Tuning a minibinder against UPF0102 protein DCO72_05935

The target, UPF0102 protein DCO72_05935 from Oscillospiraceae: MTKHEKGALGEIAVAYYLEALGYEILCRNFRIRGGEIDIIAIKGETLCFVEVKTRRLGTAVSGVEAVDRRKQFLIIRASYAYCEKYQIIEENWYFRYDIAEVTTWNDRIIDIDYLENAFDESGFHDDSQKFF

The starting binder, 65 residues long: MRKERIRSVSVIEILYEFLSLENGDSGPVLEQIIDFFERLLENGDLSPETRSRITEIIRELKELL

Predicted structure:
Amino acid sequence: MTKHEKGALGEIAVAYYLEALGYEILCRNFRIRGGEIDIIAIKGETLCFVEVKTRRLGTAVSGVEAVDRRKQFLIIRASYAYCEKYQIIEENWYFRYDIAEVTTWNDRIIDIDYLENAFDESGFHDDSQKFF
Amino acid sequence: MRKERIRSVSVIEILYEFLSLENGDSGPVLEQIIDFFERLLENGDLSPETRSRITEIIRELKELL
Repeated sequence: MTKHEKGALGEIAVAYYLEALGYEILCRNFRIRGGEIDIIAIKGETLCFVEVKTRRLGTAVSGVEAVDRRKQFLIIRASYAYCEKYQIIEENWYFRYDIAEVTTWNDRIIDIDYLENAFDESGFHDDSQKFF
Repeated sequence: MRKERIRSVSVIEILYEFLSLENGDSGPVLEQIIDFFERLLENGDLSPETRSRITEIIRELKELL
């Protein structure tokens, strides 16, 4: 499998993992210019925007450290674009930004480490003030 | 009525889209996902509800083999 195909398999595995945890999947690979969200899911009153990082066992960095501040900003911006496109009223939902770390070995998925609330909007004060 | 309805997608439909774009045998892909979830069932930290959902996911995937 190509690197791109292995990433997509990881995303599908995370989608099933979320389903096992009681989530409903709304979208995979939501894209805007300059931004992308791998999985969008919902559980209860929480709208979750999930970044999936697939890595081989023993490679250097954790998924949290692999999503820098610029990537976080682009994901947050894409989440608001998603809500606008599908006419979702942001005030009705709790937003959560999660990271799923998929670990592989010998082309097999051996672990998913799911990090709820991996980042939030607090570091992006201009966006917060703009909505109030 | 507190919130608008948000339309979900079936994960099985997402899987079919992925498999349709691949020119390979779907069996190895399904087996990877099944194997991972079978290993999760051996985890003592899962709630009964999660165990039930994983069992159903495995059953559905095995029907596609």

The site centres on a target helix bearing Leu9, Ile12, Tyr16, Tyr17 and Ala20, against which the binder lays three helices. On one side, the binder's second helix meets the target strand from Arg108 to Ile112. On the other, its opening loop runs past target Ile25 toward Ile88 and Trp93.

Every structure and binding effect described here is computed rather than measured. Each design is made from, and compared with, the best one so far, called the parent.

Q: Binder Ser8 grazes target Glu24, Leu15 rests on target Ile12 and Tyr16, Phe36 spans target Tyr17 and Ile109 through Ile112, and Arg39 hydrogen-bonds to the target's Ile109 backbone. Suppose someone swaps in S8I/L15I/F36W/R39Y. Is that an upgrade for binding?

A: No, a large predicted downgrade. The new isoleucines both find target contacts, but Trp36 lets go of target Tyr17 and Tyr39 has no lasting partner. Disruption along the binder's second helix may be responsible, though no substitution is isolated.

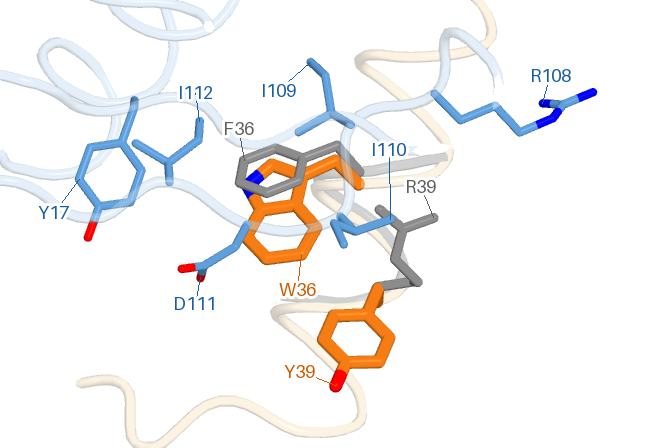
F36W and R39Y near target Tyr17 and Arg108 through Ile112, with old side chains gray, new ones orange and target residues blue. Here and below, any dashes link polar atoms that lie close in one sampled model; a bond that most other predictions lack is treated as absent in the text.

Q: Ile14, in the binder's first helix, leans on target Arg28. Is the I14Y variant a weaker or stronger partner?

A: Apparently neither, by prediction. The tyrosine adds target Ile25 and Cys27 and a hydrogen bond to the Arg28 backbone. These extra contacts bring no evident benefit, and the parent stays.

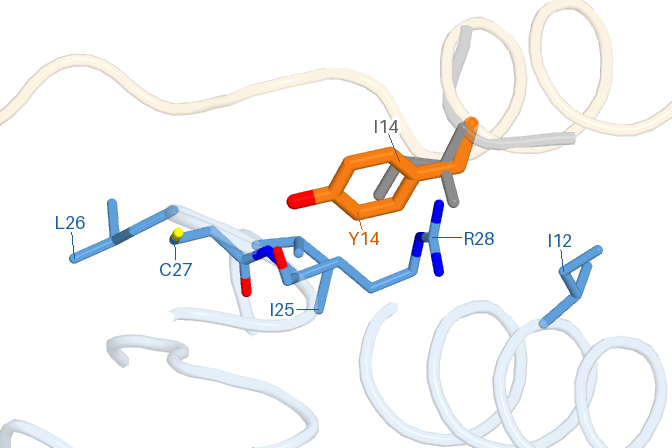
I14Y beside target Ile25, Cys27 and Arg28.

Q: Arg53, in the binder's third helix, touches target Ala20 and Gly22 and hydrogen-bonds to the Ala20 backbone. How does R53M change predicted affinity?

A: It falls sharply. Of those interactions, methionine keeps only the packing against Ala20. Arginine probably satisfies an exposed carbonyl at the end of the target helix, which a methionine side chain cannot do.

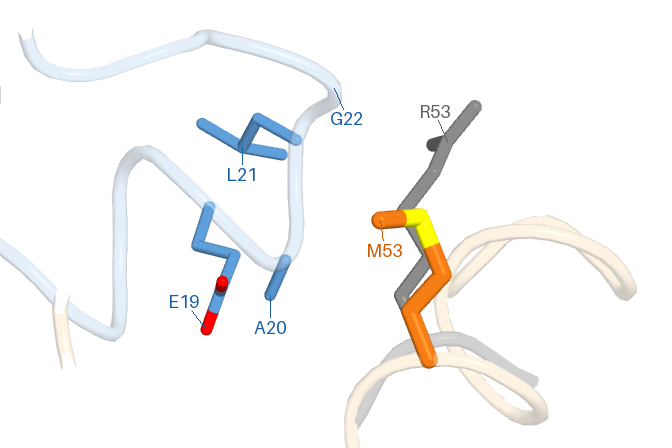
R53M beside target Ala20 and Gly22.

Q: Binder Ile12 skims target Tyr16, Leu15 meets target Ile12 and Tyr16, Arg39 bonds to target Ile109, and Ile54 touches target Ala20. Would I12V/L15Y/R39N/I54M be an upgrade?

A: No, the prediction is more of a wash. Val12 and Met54 behave like their predecessors, while Tyr15 and Asn39 largely disengage. Binder Ile14 and Ile33 gain packing, which may compensate. The parent is unchanged.

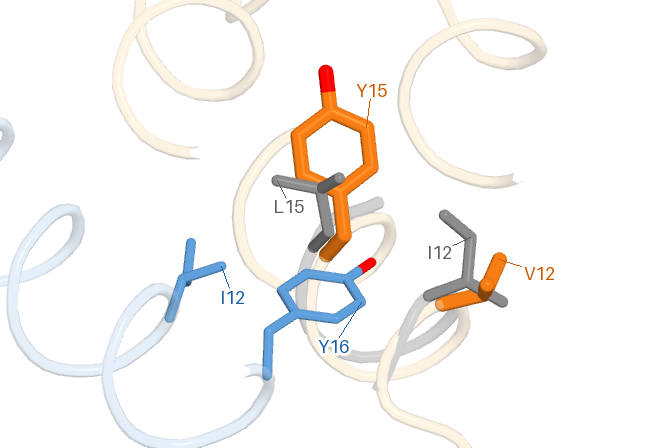
L15Y and I12V near target Ile12 and Tyr16.

Q: In the binder's loops, Glu4 hydrogen-bonds to target Ile89, Asn92 and Trp93, and Glu22 lies against the like-charged target Glu5. Is E4Q/E22D a weaker or stronger partner?

A: Neither, the calculation suggests. Gln4 gives up those bonds and only brushes target Tyr86 and Gln87, while Asp22 preserves the charge conflict. The loop's bonds may be worth little because water competes for them.

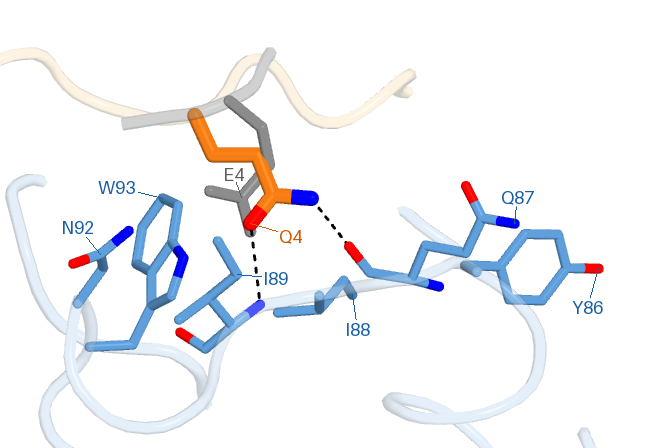
E4Q near target Gln87, Ile89, Asn92 and Trp93.

Q: Phe18 in the binder's first helix covers target Ala8, Leu9 and Ile12, and Ile57 in its third bridges target Tyr16 and Ala20. What does F18N/I57V do to predicted affinity?

A: It drops steeply. Asn18 hydrogen-bonds to target Arg28 but leaves Leu9, and Val57 no longer reaches target Ala20. Both substitutions remove nonpolar surface from the interface, so either could contribute.

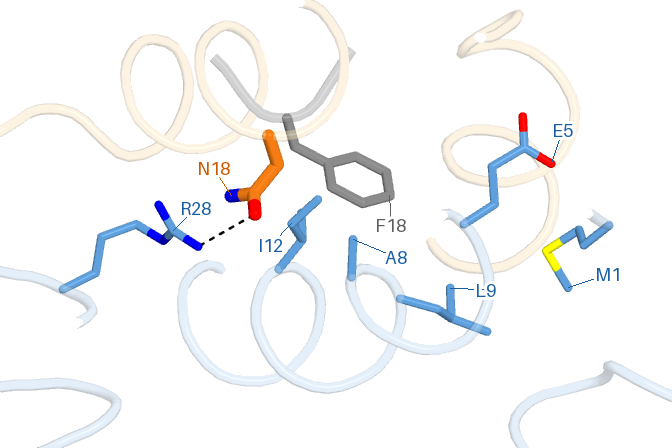
F18N with target Ala8, Leu9, Ile12 and Arg28.

Q: Binder Arg7 only brushes target Leu26, whereas Phe36 sits between target Tyr17 and the strand around Ile110. Suppose we try R7K/F36Y. Is that an upgrade?

A: No, predicted binding is about level. Lys7 stays peripheral, and Tyr36 holds target Ile109, Asp111 and Ile112 while losing Tyr17 and Ile110. A similarly sized ring seems tolerable, but neither substitution is kept.

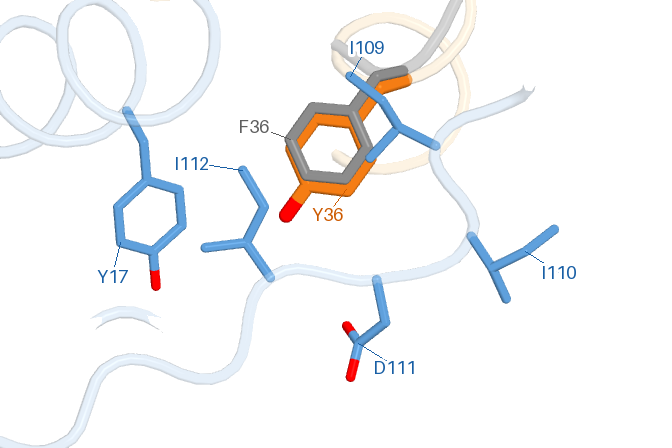
F36Y beside target Tyr17 and Ile109 through Ile112.

Q: Ser8, in the binder's opening loop, makes glancing contact with target Glu24, Ile25 and Leu26. Does S8A make a weaker or stronger partner?

A: Apparently neither in the model. Alanine settles against target Glu24, and the serine hydroxyl looks dispensable. The starting binder is still the parent.

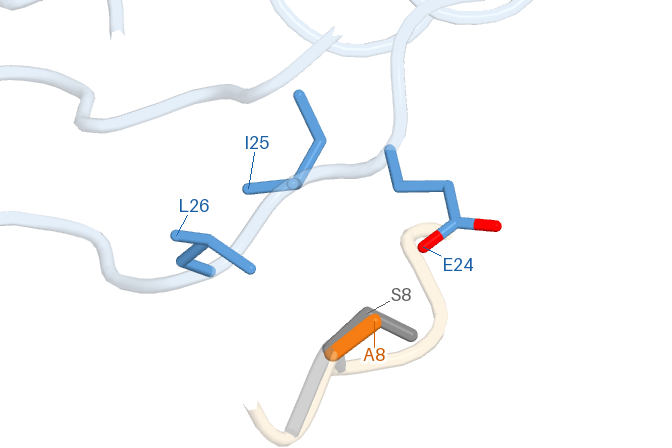
S8A alongside target Glu24, Ile25 and Leu26.

Q: Binder Glu22 presses against target Glu5, and binder Ile57 against target Tyr16 and Ala20. How does predicted affinity respond to E22D/I57L?

A: It falls a long way. Asp22 stops packing against target Glu5 yet remains near its charge, and Leu57 loses target Ala20. Since E22D is tolerated alongside E4Q, suspicion falls on leucine's different branching, without proof.

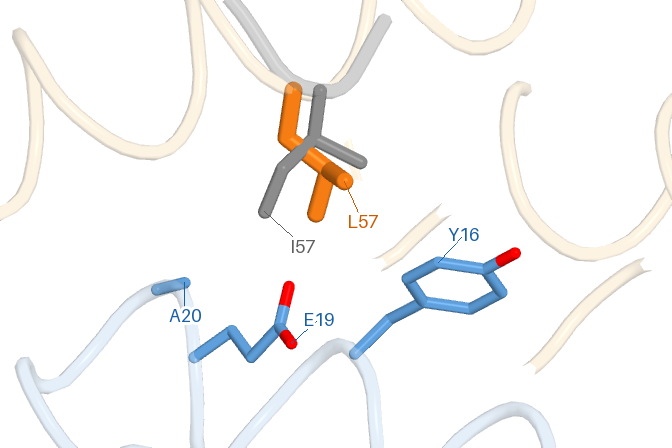
I57L facing target Tyr16, Glu19 and Ala20.

Q: Binder Phe18 lies over target Ala8, Leu9 and Ile12, with binder Glu22 next to target Glu5. Would swapping in F18Y/E22Y be an upgrade?

A: Yes, a predicted upgrade, and this becomes the parent. Tyr18 keeps target Ala8 and Ile12 and hydrogen-bonds to the Glu5 backbone. Tyr22 rests on that same glutamate without repelling it. The added bond, the removed charge or both could explain the gain.

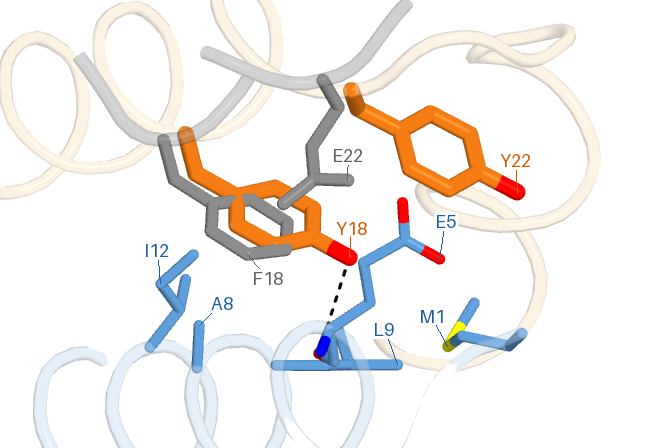
F18Y and E22Y around target Glu5, Ala8, Leu9 and Ile12.

Q: Binder Arg7 sits at the fringe of the site, just reaching target Leu26. Is the R7V variant weaker or stronger?

A: Neither, as far as the prediction shows. Valine makes the same marginal contact, suggesting that this loop position has little need for length or charge. The parent keeps its arginine.

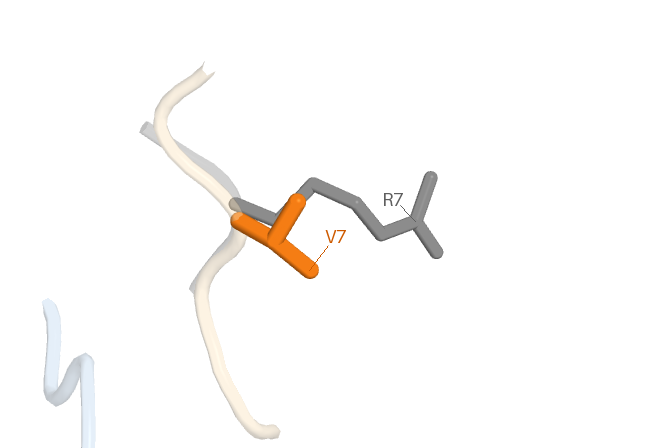
R7V, with no target residue close enough to be drawn.

Q: Ile12, in the binder's first helix, has only faint contact with target Tyr16. What happens to predicted affinity with I12R?

A: It rises, and I12R is carried forward. Arg12 hardly touches target Tyr16 either, though binder Val29 now meets target Leu9. The contacts do not clearly explain the gain, but a positive charge may suit the nearby target Glu19.

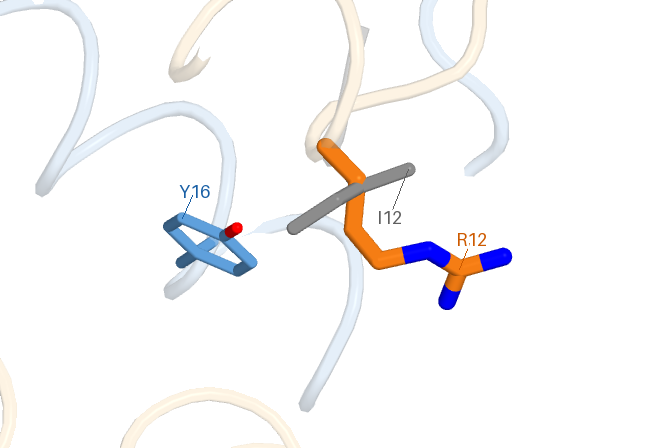
I12R near target Tyr16.

Q: Binder Ile57 still spans target Tyr16 and Ala20. Suppose someone makes I57V alone. Is that an upgrade?

A: No, a computed downgrade. Valine retains only Tyr16, and target Ala20 also loses its packing with binder Ile54 and its hydrogen bond from binder Arg53. Isoleucine's extra carbon seems to help seat the third helix.

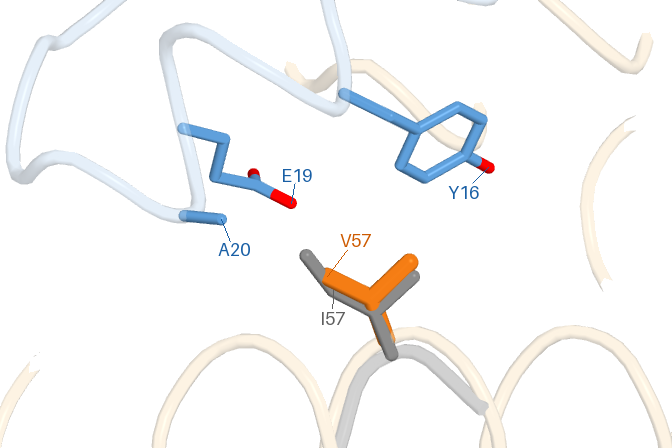
I57V facing target Tyr16, Glu19 and Ala20.

Q: Binder Ile6 nestles among target Leu26, Ile88 and Trp93, and Val11 among target Ala15, Tyr16 and Glu19. Binder Gln32 bonds to the target's Asp107 backbone, and Leu40 touches target Tyr17. Is I6M/V11I/Q32L/L40V a weaker or stronger partner?

A: Weaker, by prediction. Met6 adds target Ile42 and Leu47, and Ile11 keeps the same neighbours. Leu32 gains target Leu9 but forfeits the hydrogen bond, and Val40 falls short of target Tyr17. The losses may outweigh the gains, although the substitutions cannot be judged separately.

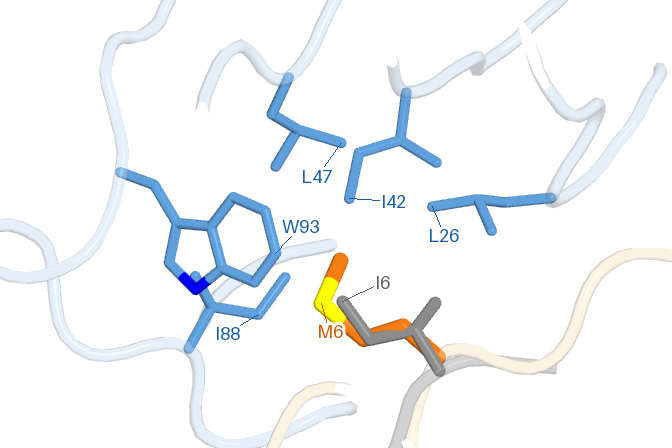
I6M among target Leu26, Ile42, Leu47, Ile88 and Trp93.

Q: Binder loop residue Asn23 grazes target Glu5, while Ile57 contacts target Tyr16 and Ala20. How does N23S/I57M change predicted affinity?

A: It falls. Ser23 has no stable partner, and Met57 misses target Ala20, just as valine and leucine do. That pattern suggests isoleucine's shape matters, though N23S may contribute.

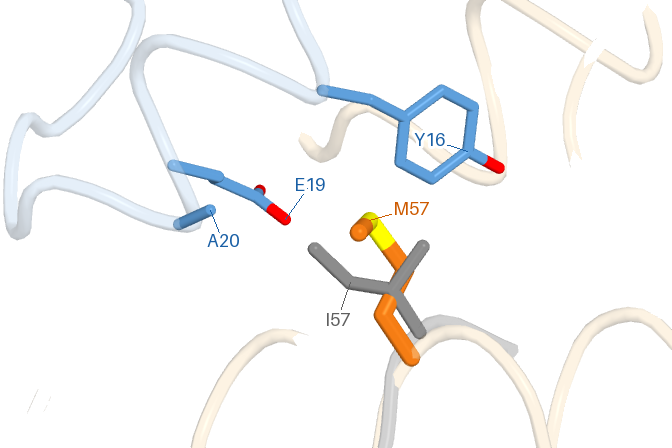
I57M facing target Tyr16, Glu19 and Ala20.

Q: Binder Arg7 skims target Leu26, Ser10 has no regular contact, Ile14 leans on target Arg28, and Ile33 on target Leu9. Would R7I/S10D/I14Y/I33L be an upgrade?

A: Yes, modelled binding improves, making this the parent. Tyr14 adds target Ile12 and a bond to the Arg28 backbone, Leu33 adds target Ala13, and Ile7 and Asp10 remain peripheral. Binder Arg5 also gains bonds to the target backbone at Lys85 and Tyr86. I14Y alone is neutral in the starting binder, so the gain probably depends on its companions or the changed background.

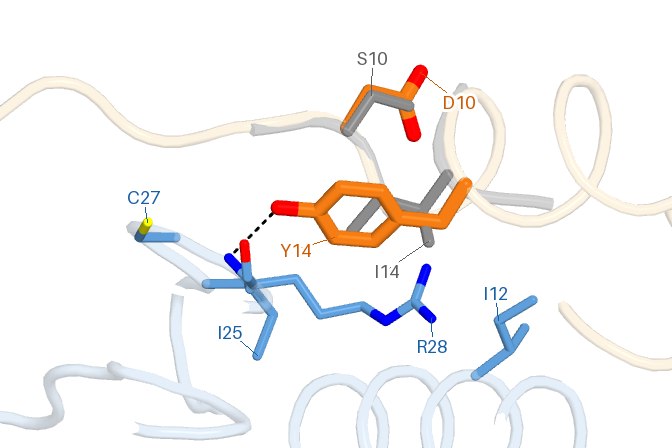
I14Y and S10D with target Ile12, Ile25, Cys27 and Arg28.

Q: In this parent, binder Leu15 rests against target Tyr16. Is the L15Y variant weaker or stronger?

A: Much weaker, the prediction says. Tyr15 scarcely engages target Tyr16, and binder Glu4 and Arg5 lose hydrogen bonds. The larger ring may fit poorly. It also disengages in the earlier, neutral design containing L15Y, where different surroundings may hide the cost.

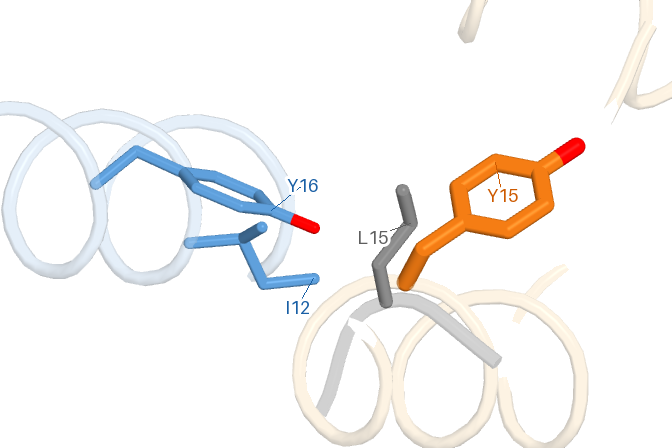
L15Y near target Ile12 and Tyr16.

Q: Binder Leu15 contacts target Tyr16, while binder Lys3, Asn23 and Glu31 lightly brush target Gln87, Glu5 and Arg108, respectively. What does K3F/L15V/N23Y/E31L do to predicted affinity?

A: It falls heavily. Val15 still meets target Tyr16, but the other new side chains find no steady partner, and binder Arg12 loses a salt bridge it makes to target Glu19 in the parent. A shifted first helix is one possibility, but the cause is unresolved.

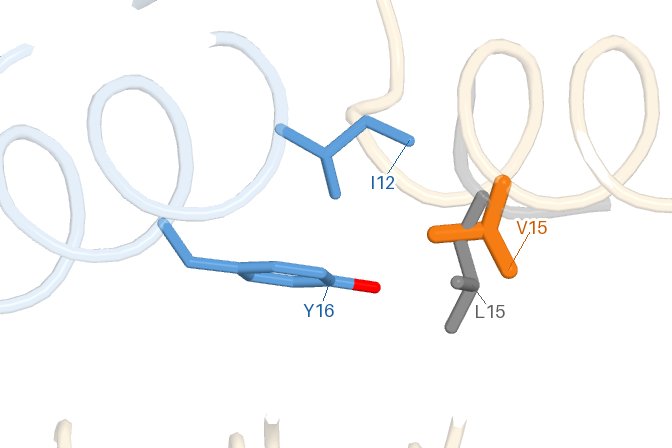
L15V near target Ile12 and Tyr16.

The best design overall carries R7I/S10D/I12R/I14Y/F18Y/E22Y/I33L. It is predicted to bind far better than the starting binder, and its interface is modelled with confidence.

Its sequence: MRKERIISVDVREYLYEYLSLYNGDSGPVLEQLIDFFERLLENGDLSPETRSRITEIIRELKELL

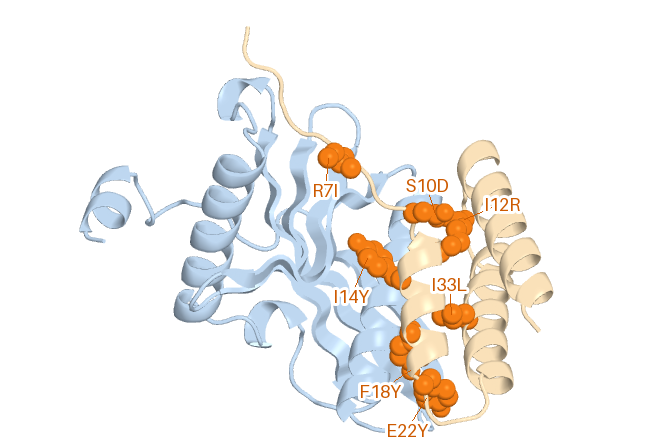
The final complex, with the target pale blue, the binder pale orange and the substituted side chains as orange spheres.

So what does this target want? The predictions favor well-fitted nonpolar side chains along its central helix. Binder Val29 and Leu33 cover target Leu9, binder Val11, Leu15 and Phe37 surround target Tyr16, and binder Phe36 and Leu40 meet target Tyr17. At target Ala20, single substitutions support keeping binder Ile57 for its shape and Arg53 for its backbone hydrogen bond.

Around that core, the predictions favor tyrosines at binder positions 14, 18 and 22, the first two combining packing with bonds to the target backbone, though all three are gains only as part of combinations. Arginine at binder position 12 helps by itself and ends up paired with target Glu19. Binder Arg5 and Val9 hold the opening loop through backbone bonds, while positions 7 and 8 tolerate some variety.

The predictions argue against methionine at binder position 53, against valine, leucine or methionine at 57, and against replacing Leu15 in the final background. More tentatively, they discourage a small polar residue at 18, an acid at 22 beside target Glu5, and tryptophan at 36 paired with tyrosine at 39.